Q: How can a small helical protein grip a surface where exposed leucines and aromatic rings lie among acidic side chains and open loop backbone?

A: It has to cover the greasy groups while leaving the polar ones with partners or with water. That is the problem at this site on bacterial PyrR, the bifunctional pyrimidine operon regulator and uracil phosphoribosyltransferase. All structures and binding effects here come from a predictive model, not from experiments.

Q: The target sequence is: MITSVSELPDPEVLYQQLVLDVKQFIVEKNLQQPLIIGIRTGGAWLAQRLQAALNLPELGILDISFYRDDFDERGLSLQAKGSELPDSIEDRDIILVDDVLMSGRTIRAAMNEIFDYGRPTRIHLVCLLDIGQRQLPIQADLVGATLELKAGQKIKLSGPNPLALTLG

The starting minibinder, 87 residues long, is: MIKELKKKLEKAEQEDLDEVVKQFVELVPEAGKFSLEEIEELMEVGAELHKKVKDKREKRIIKKKFKKLVHARYKRRKEEEEEKEKQ

Co-folded model of the target and the binder:
């Protein structure tokens, strides 16, 4: 169980390990030009890095705000950035990237958002950190690290350069 | 057309909102033809309409259409940036 910031792994080191794992995953699953999609904000930073490292021609960025559980209280925002996706995601293999996996609710919202734009062949999930405490039957295909935190404790990724973790 | 809808919304009573929702919904598919300013103006209509409407089914429809406008704004901004780069 993590009890202090000094026990946290270096997110830059985790990212470098994750890049290698994603490259291997693409080969093992025989993915043909997968579409990297990052969830705003930390997931988008990681996705931008992955796109460049994998030399892929396209990048997607998701805004999940319309599918968050607290949407009814927040209403519609004129400042919403929205999702930035290629013209079509139909029949694509998607690598969906988020920074921290906890309840799974962010991933559920991301899937709702993706399917508004089309029907991908498959979605693989990649996260820098898995901190457990799942509320939905959702798992990542790849993780940088699995951490155990105290109940109620949160972790945040800052960036885009350098990547850093803080406990909340 | 968007300005007329905006005026209609400002004056609308609750019983008039169904017509405003219908007109809003009919304009959204045409967003690809609108200027960036027109898209943003229609987004303002959508946000205000969502606040005023009490019917949950209408709220869901407005939310769905507003999201299409956000995407249309993104595409229009991208097109304008590409046009500037070619000059």

Each mutant builds on the best design so far, the parent sequence. What do A47N and F66M do?

A: They cause a large predicted loss. In the parent, binder Phe66 on helix 4 rests against the target's own Phe66 and its Leu76–Leu78 loop, which binder Ala47 on helix 3 grazes. The mutant has no reliable pose, but a polar amide and the loss of a ring plausibly suit this greasy patch poorly.

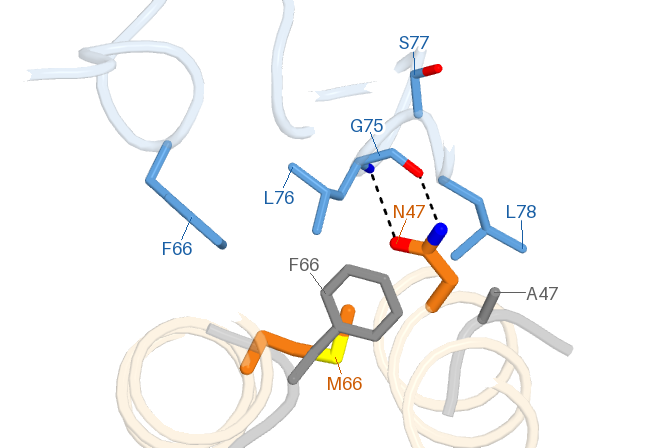
F66M and A47N near target Phe66, Leu76 and Leu78, with old side chains gray, new ones orange and target residues blue. Dashes in these pictures mark polar contacts in a single prediction; the description keeps to bonds found in a majority of the models.

Q: What about K63Y with R73P?

A: That mutant is far less likely to bind, by the model, and cannot be placed with confidence. Binder Lys63 normally hydrogen-bonds to the backbone of target Phe66, and binder Arg73 to that of target Leu78 and Ala80. Proline cannot donate such bonds and may distort helix 4, though the bulky tyrosine could also contribute.

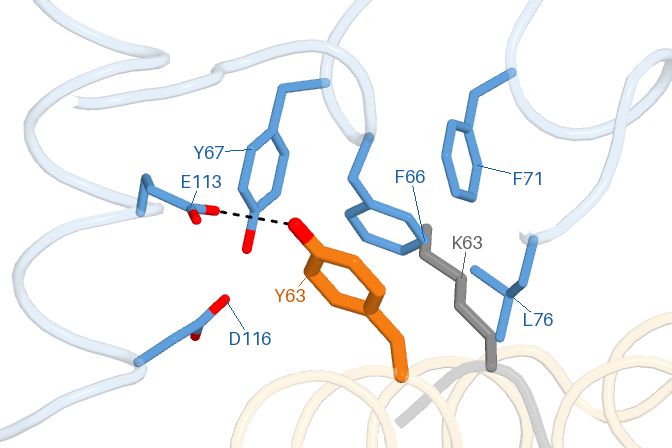
K63Y beside target Phe66, Phe71 and Leu76.

Q: And K63T with V70L?

A: This is a predicted gain, and it becomes the parent sequence. Binder Thr63 gives up the backbone bond and target Leu76 but still touches target Phe66 and Phe71. Binder Leu70 settles against target Phe66 and Ala80, which valine hardly reaches, so the longer side chain may fill a gap. Binder Lys67 also gains a hydrogen bond to target Tyr67.

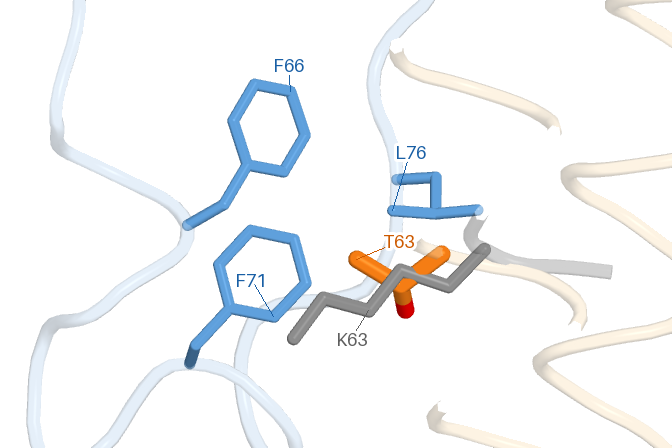
K63T with target Phe66, Phe71 and Leu76.

Q: How do T63D, F66Q and Y74R fare?

A: The predicted loss is large, and no dependable pose emerges. Binder Thr63 and Phe66 normally cover hydrophobic target residues, while binder Tyr74 lies against target Glu84. Aspartate and glutamine are probably costly to bury, although the three effects cannot be separated.

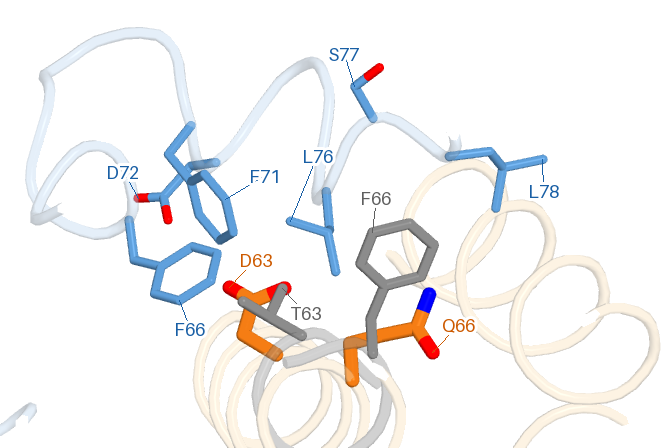
T63D and F66Q near target Phe66, Phe71 and Leu76.

Q: What happens with F66L and K67I?

A: The mutant is expected to be a weaker binder, with an uncertain placement. Isoleucine cannot reproduce the salt bridges from binder Lys67 to target Glu113 and Asp116, and leucine offers the target's hydrophobic patch less surface than phenylalanine. Either could matter.

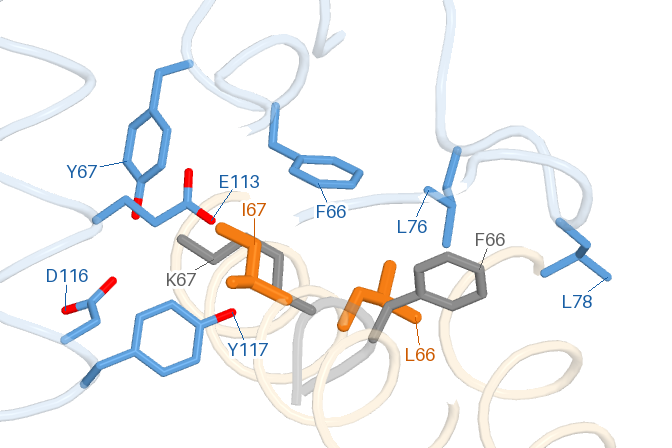
K67I and F66L near target Phe66, Leu76, Glu113 and Asp116.

Q: What do A47I and H71R give?

A: A large predicted gain, and both are carried forward. Binder Ile47 spans target Leu76, Ser77 and Leu78, where alanine packs only against Leu76. Binder Arg71 keeps histidine's contact with target Tyr117, hydrogen-bonds to it, and engages target Asp116 through a salt bridge and a backbone bond. Fuller loop coverage and better charge pairing may both help.

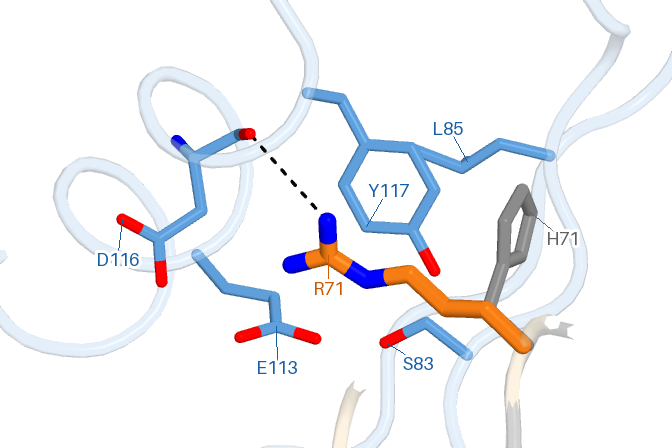
H71R beside target Asp116 and Tyr117.

Q: Suppose those positions change again, with I47W and R71Q?

A: Binding becomes less likely, by the model. Binder Trp47 keeps the loop contacts and adds a backbone bond to target Leu76, but binder Met43 and Arg73 lose their hold on target Leu78. The binder's neutral Gln71 retains target Tyr117 and loses Asp116. Crowding at the loop or the missing charge could be responsible.

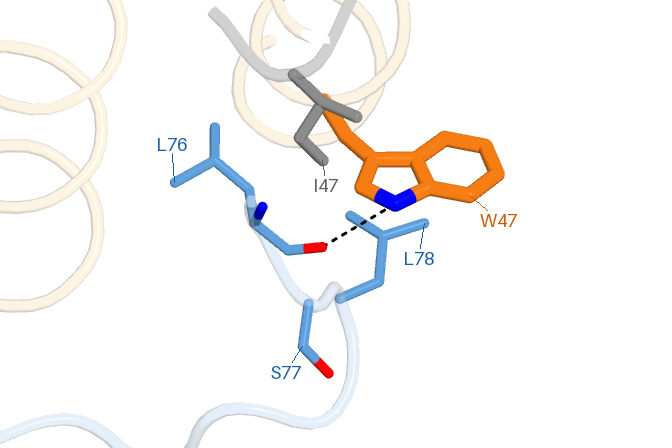
I47W against target Leu76, Ser77 and Leu78.

Q: How about E40D, F66W and K75R?

A: Together they bring a predicted loss. Binder Trp66 adds contacts with target Ser77 and Ala80, binder Arg75 forms a salt bridge with target Asp87, and binder residue 40 still only brushes target Leu78. Binder Leu70 loses target Gly82, but the contacts do not clearly explain the result.

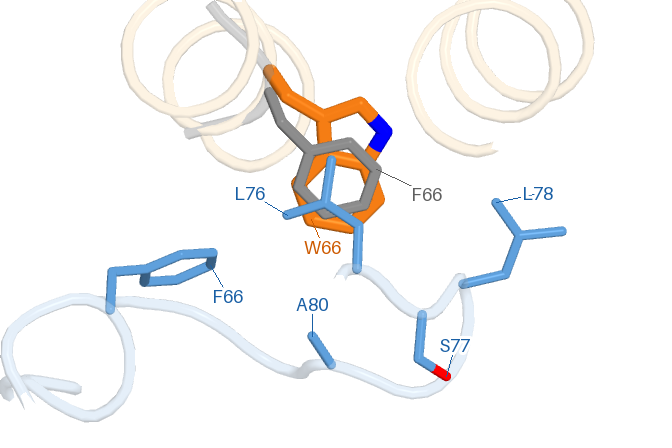
F66W among target Phe66, Leu76, Ser77 and Ala80.

Q: And E40F, I47V and R71K?

A: This is expected to be a much weaker binder, and its pose is unresolved. Valine has less reach along the target loop than isoleucine, and lysine keeps the charge but lacks arginine's branched set of hydrogen-bond donors. Those are plausible costs, though the new ring at peripheral binder position 40 may share the blame.

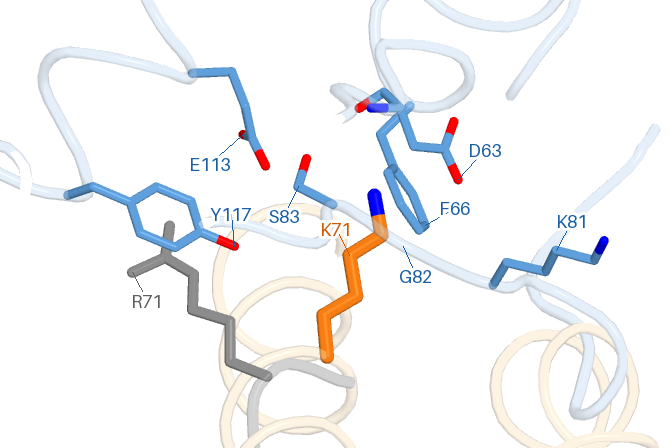
R71K, laid onto the parent's pose, near target Glu113 and Tyr117.

Q: What comes of E13P with T63K?

A: Predicted binding is essentially unchanged, so the parent sequence stays. Binder loop position 13 makes no lasting target contact. Binder Lys63 regains its backbone bond to target Phe66 and touches the same rings as threonine. This hints that V70L mattered more than K63T in their earlier pairing.

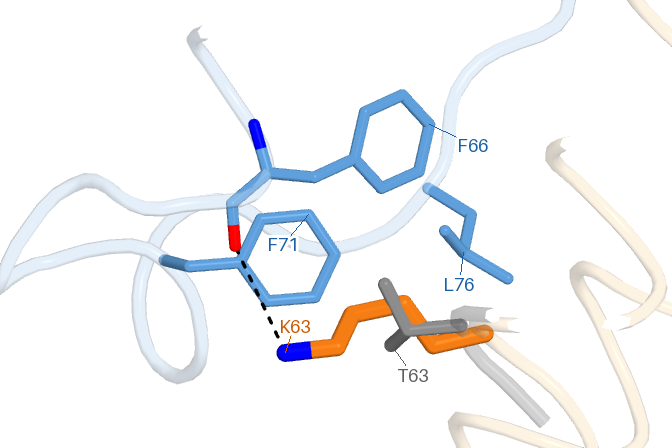
T63K beside target Phe66 and Phe71.

Q: What about H50L and R73V?

A: The model makes this mutant far less likely to bind. Binder Leu50, on helix 3, keeps histidine's contact with target Leu76 and adds Gly75. Binder Val73, however, loses arginine's bonds to the backbone of target Leu78 and Ala80, which seems the likelier cause.

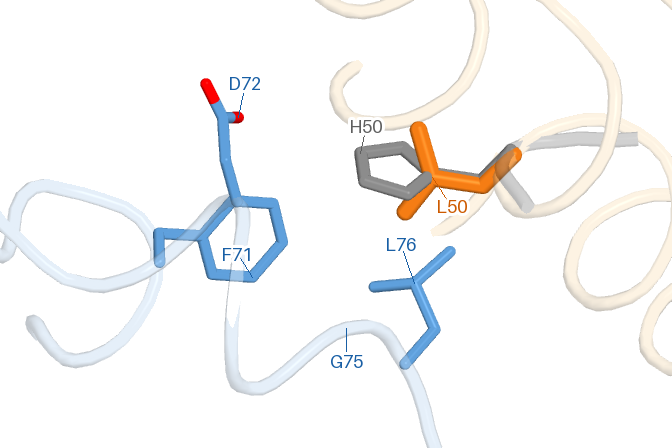
H50L near target Gly75 and Leu76.

Q: And R71A with R73Y?

A: Another large predicted loss follows. Neither new side chain holds on to the target, so the arginine bonds to target Asp116, Tyr117, Leu78 and Ala80 all disappear. Binder Tyr74 shifts from target Glu84 to Ala80 and Lys81, apparently without compensating.

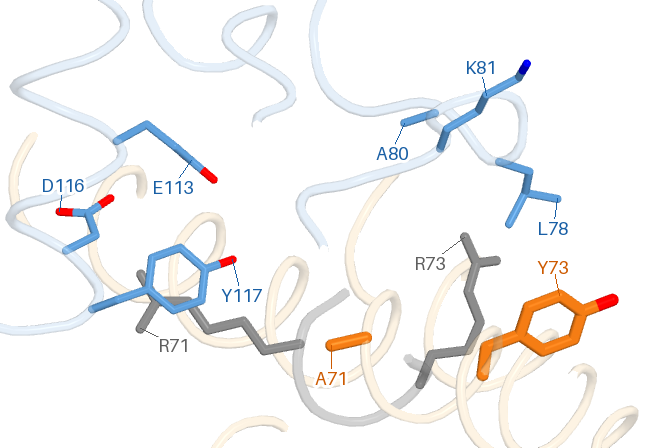
R71A and R73Y with target Leu78, Ala80, Asp116 and Tyr117.

Q: How do K67R and Y74K compare with the parent?

A: A weaker binder is expected. Binder Arg67 preserves the salt bridges to target Glu113 and Asp116 but drops the hydrogen bond to target Tyr67. Binder Lys74 merely skims target Glu84, where tyrosine lies against it. Positive charge alone seems insufficient on this acidic surface.

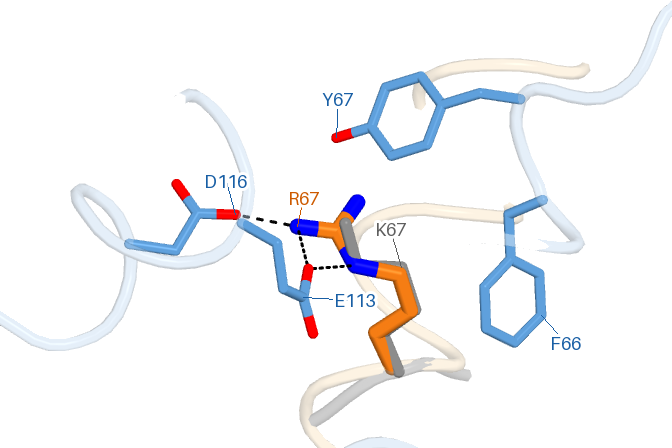
K67R among target Phe66, Tyr67, Glu113 and Asp116.

Q: What do H50F, R60D and Y74W do?

A: They yield a predicted gain and form the new parent sequence. Binder Phe50 covers target Phe71 and Gly75 as well as Leu76, and binder Trp74 extends from target Glu84 to Leu85. Binder position 60 has no stable contact either way. Elsewhere, binder Arg71 gains backbone bonds to target Leu85 and Pro86, and binder Lys75 pairs with target Asp87, while binder Phe66 and Lys67 lose target Phe66 and Tyr67, respectively. The broader rings probably help, but neither is tested alone.

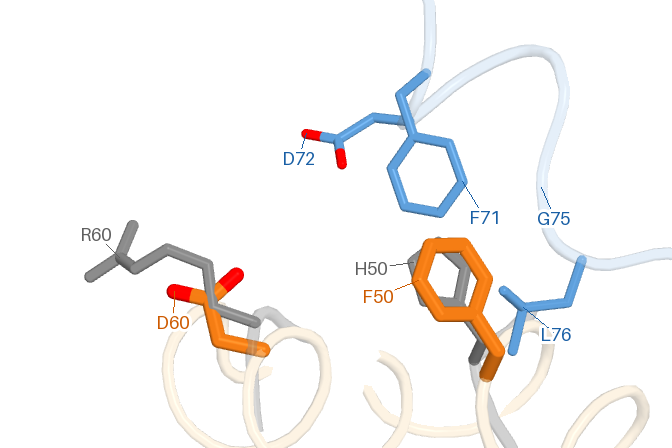
H50F and R60D with target Phe71, Asp72, Gly75 and Leu76.

Q: What is the effect of S35N and K86A?

A: The mutant is about as likely to bind, by the model, and is not kept. Neither binder position, 35 in a loop or 86 at the end of helix 4, engages the target before or after. A new contact between binder Phe50 and target Asp72 brings no evident benefit.

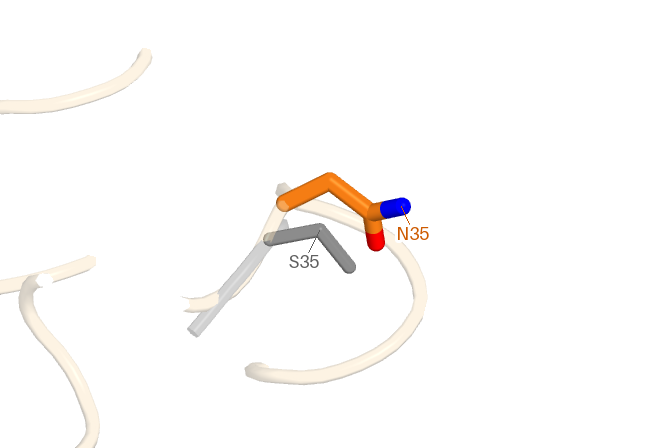
S35N, with no target residue near enough to draw.

Q: And E82A with E85A?

A: The prediction stays level, and the parent sequence stands. These binder positions lie late in helix 4 without steady target contacts, which probably explains why their charges matter little.

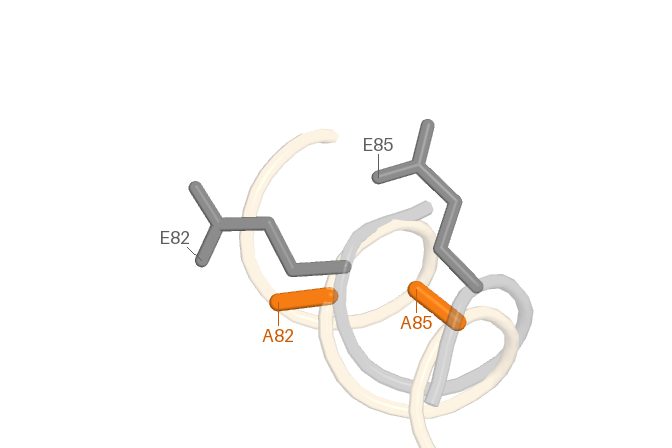
E82A and E85A, with no target residue close enough to show.

Q: What about D16E, D18P and E79K?

A: No real change in binding is expected, and the mutations are left behind. Binder positions 16 and 18 in helix 2, and 79 in helix 4, stay out of the interface in both versions.

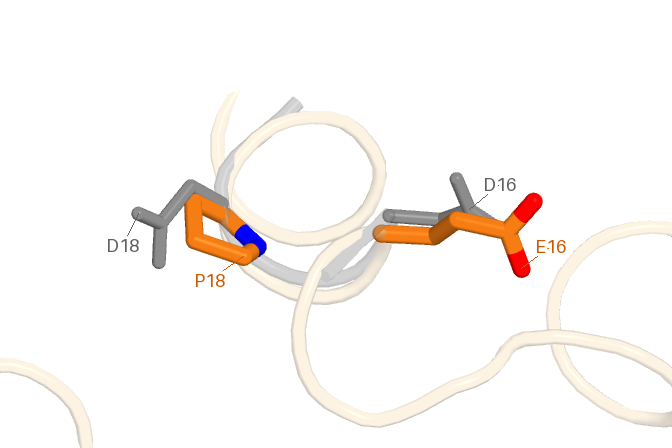
D16E and D18P, with no target residue within drawing range.

Q: Which design is best overall?

A: The one carrying A47I, H50F, R60D, K63T, V70L, H71R and Y74W. It is expected to be a much stronger binder than the start, and its interface is predicted with confidence.

Its sequence is: MIKELKKKLEKAEQEDLDEVVKQFVELVPEAGKFSLEEIEELMEVGIELFKKVKDKREKDIITKKFKKLLRARWKRRKEEEEEKEKQ

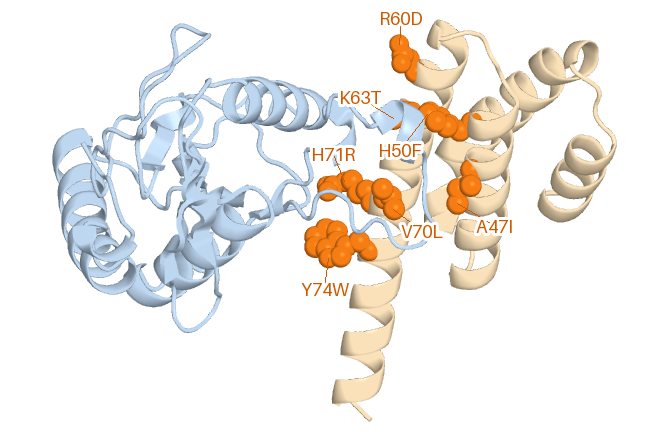
The final complex, with the target pale blue, the binder pale orange and side chains that differ from the start as orange spheres.

Q: So what does this target want from a binder?

A: The predictions favor a hydrophobic center built from helices 3 and 4. Binder Met43, Ile47, Phe50 and Phe66 cover the target's Gly75–Leu78 loop, while binder Leu70 and either threonine or lysine at 63 cover target Phe66. A broad ring at binder position 74 suits target Glu84 and Leu85.

Around that center, they favor particular basic side chains: binder Lys67 for target Glu113 and Asp116, binder Arg71 for target Tyr117 and nearby backbone, and binder Arg73 for the backbone of target Leu78 and Ala80.

They disfavor mutants that replace those basic residues or binder Phe66, that put aspartate at binder position 63, or that put asparagine or tryptophan at 47, although each of these mutations comes with others. Changes confined to positions outside the interface make little predicted difference, and extra contacts alone do not guarantee a predicted gain.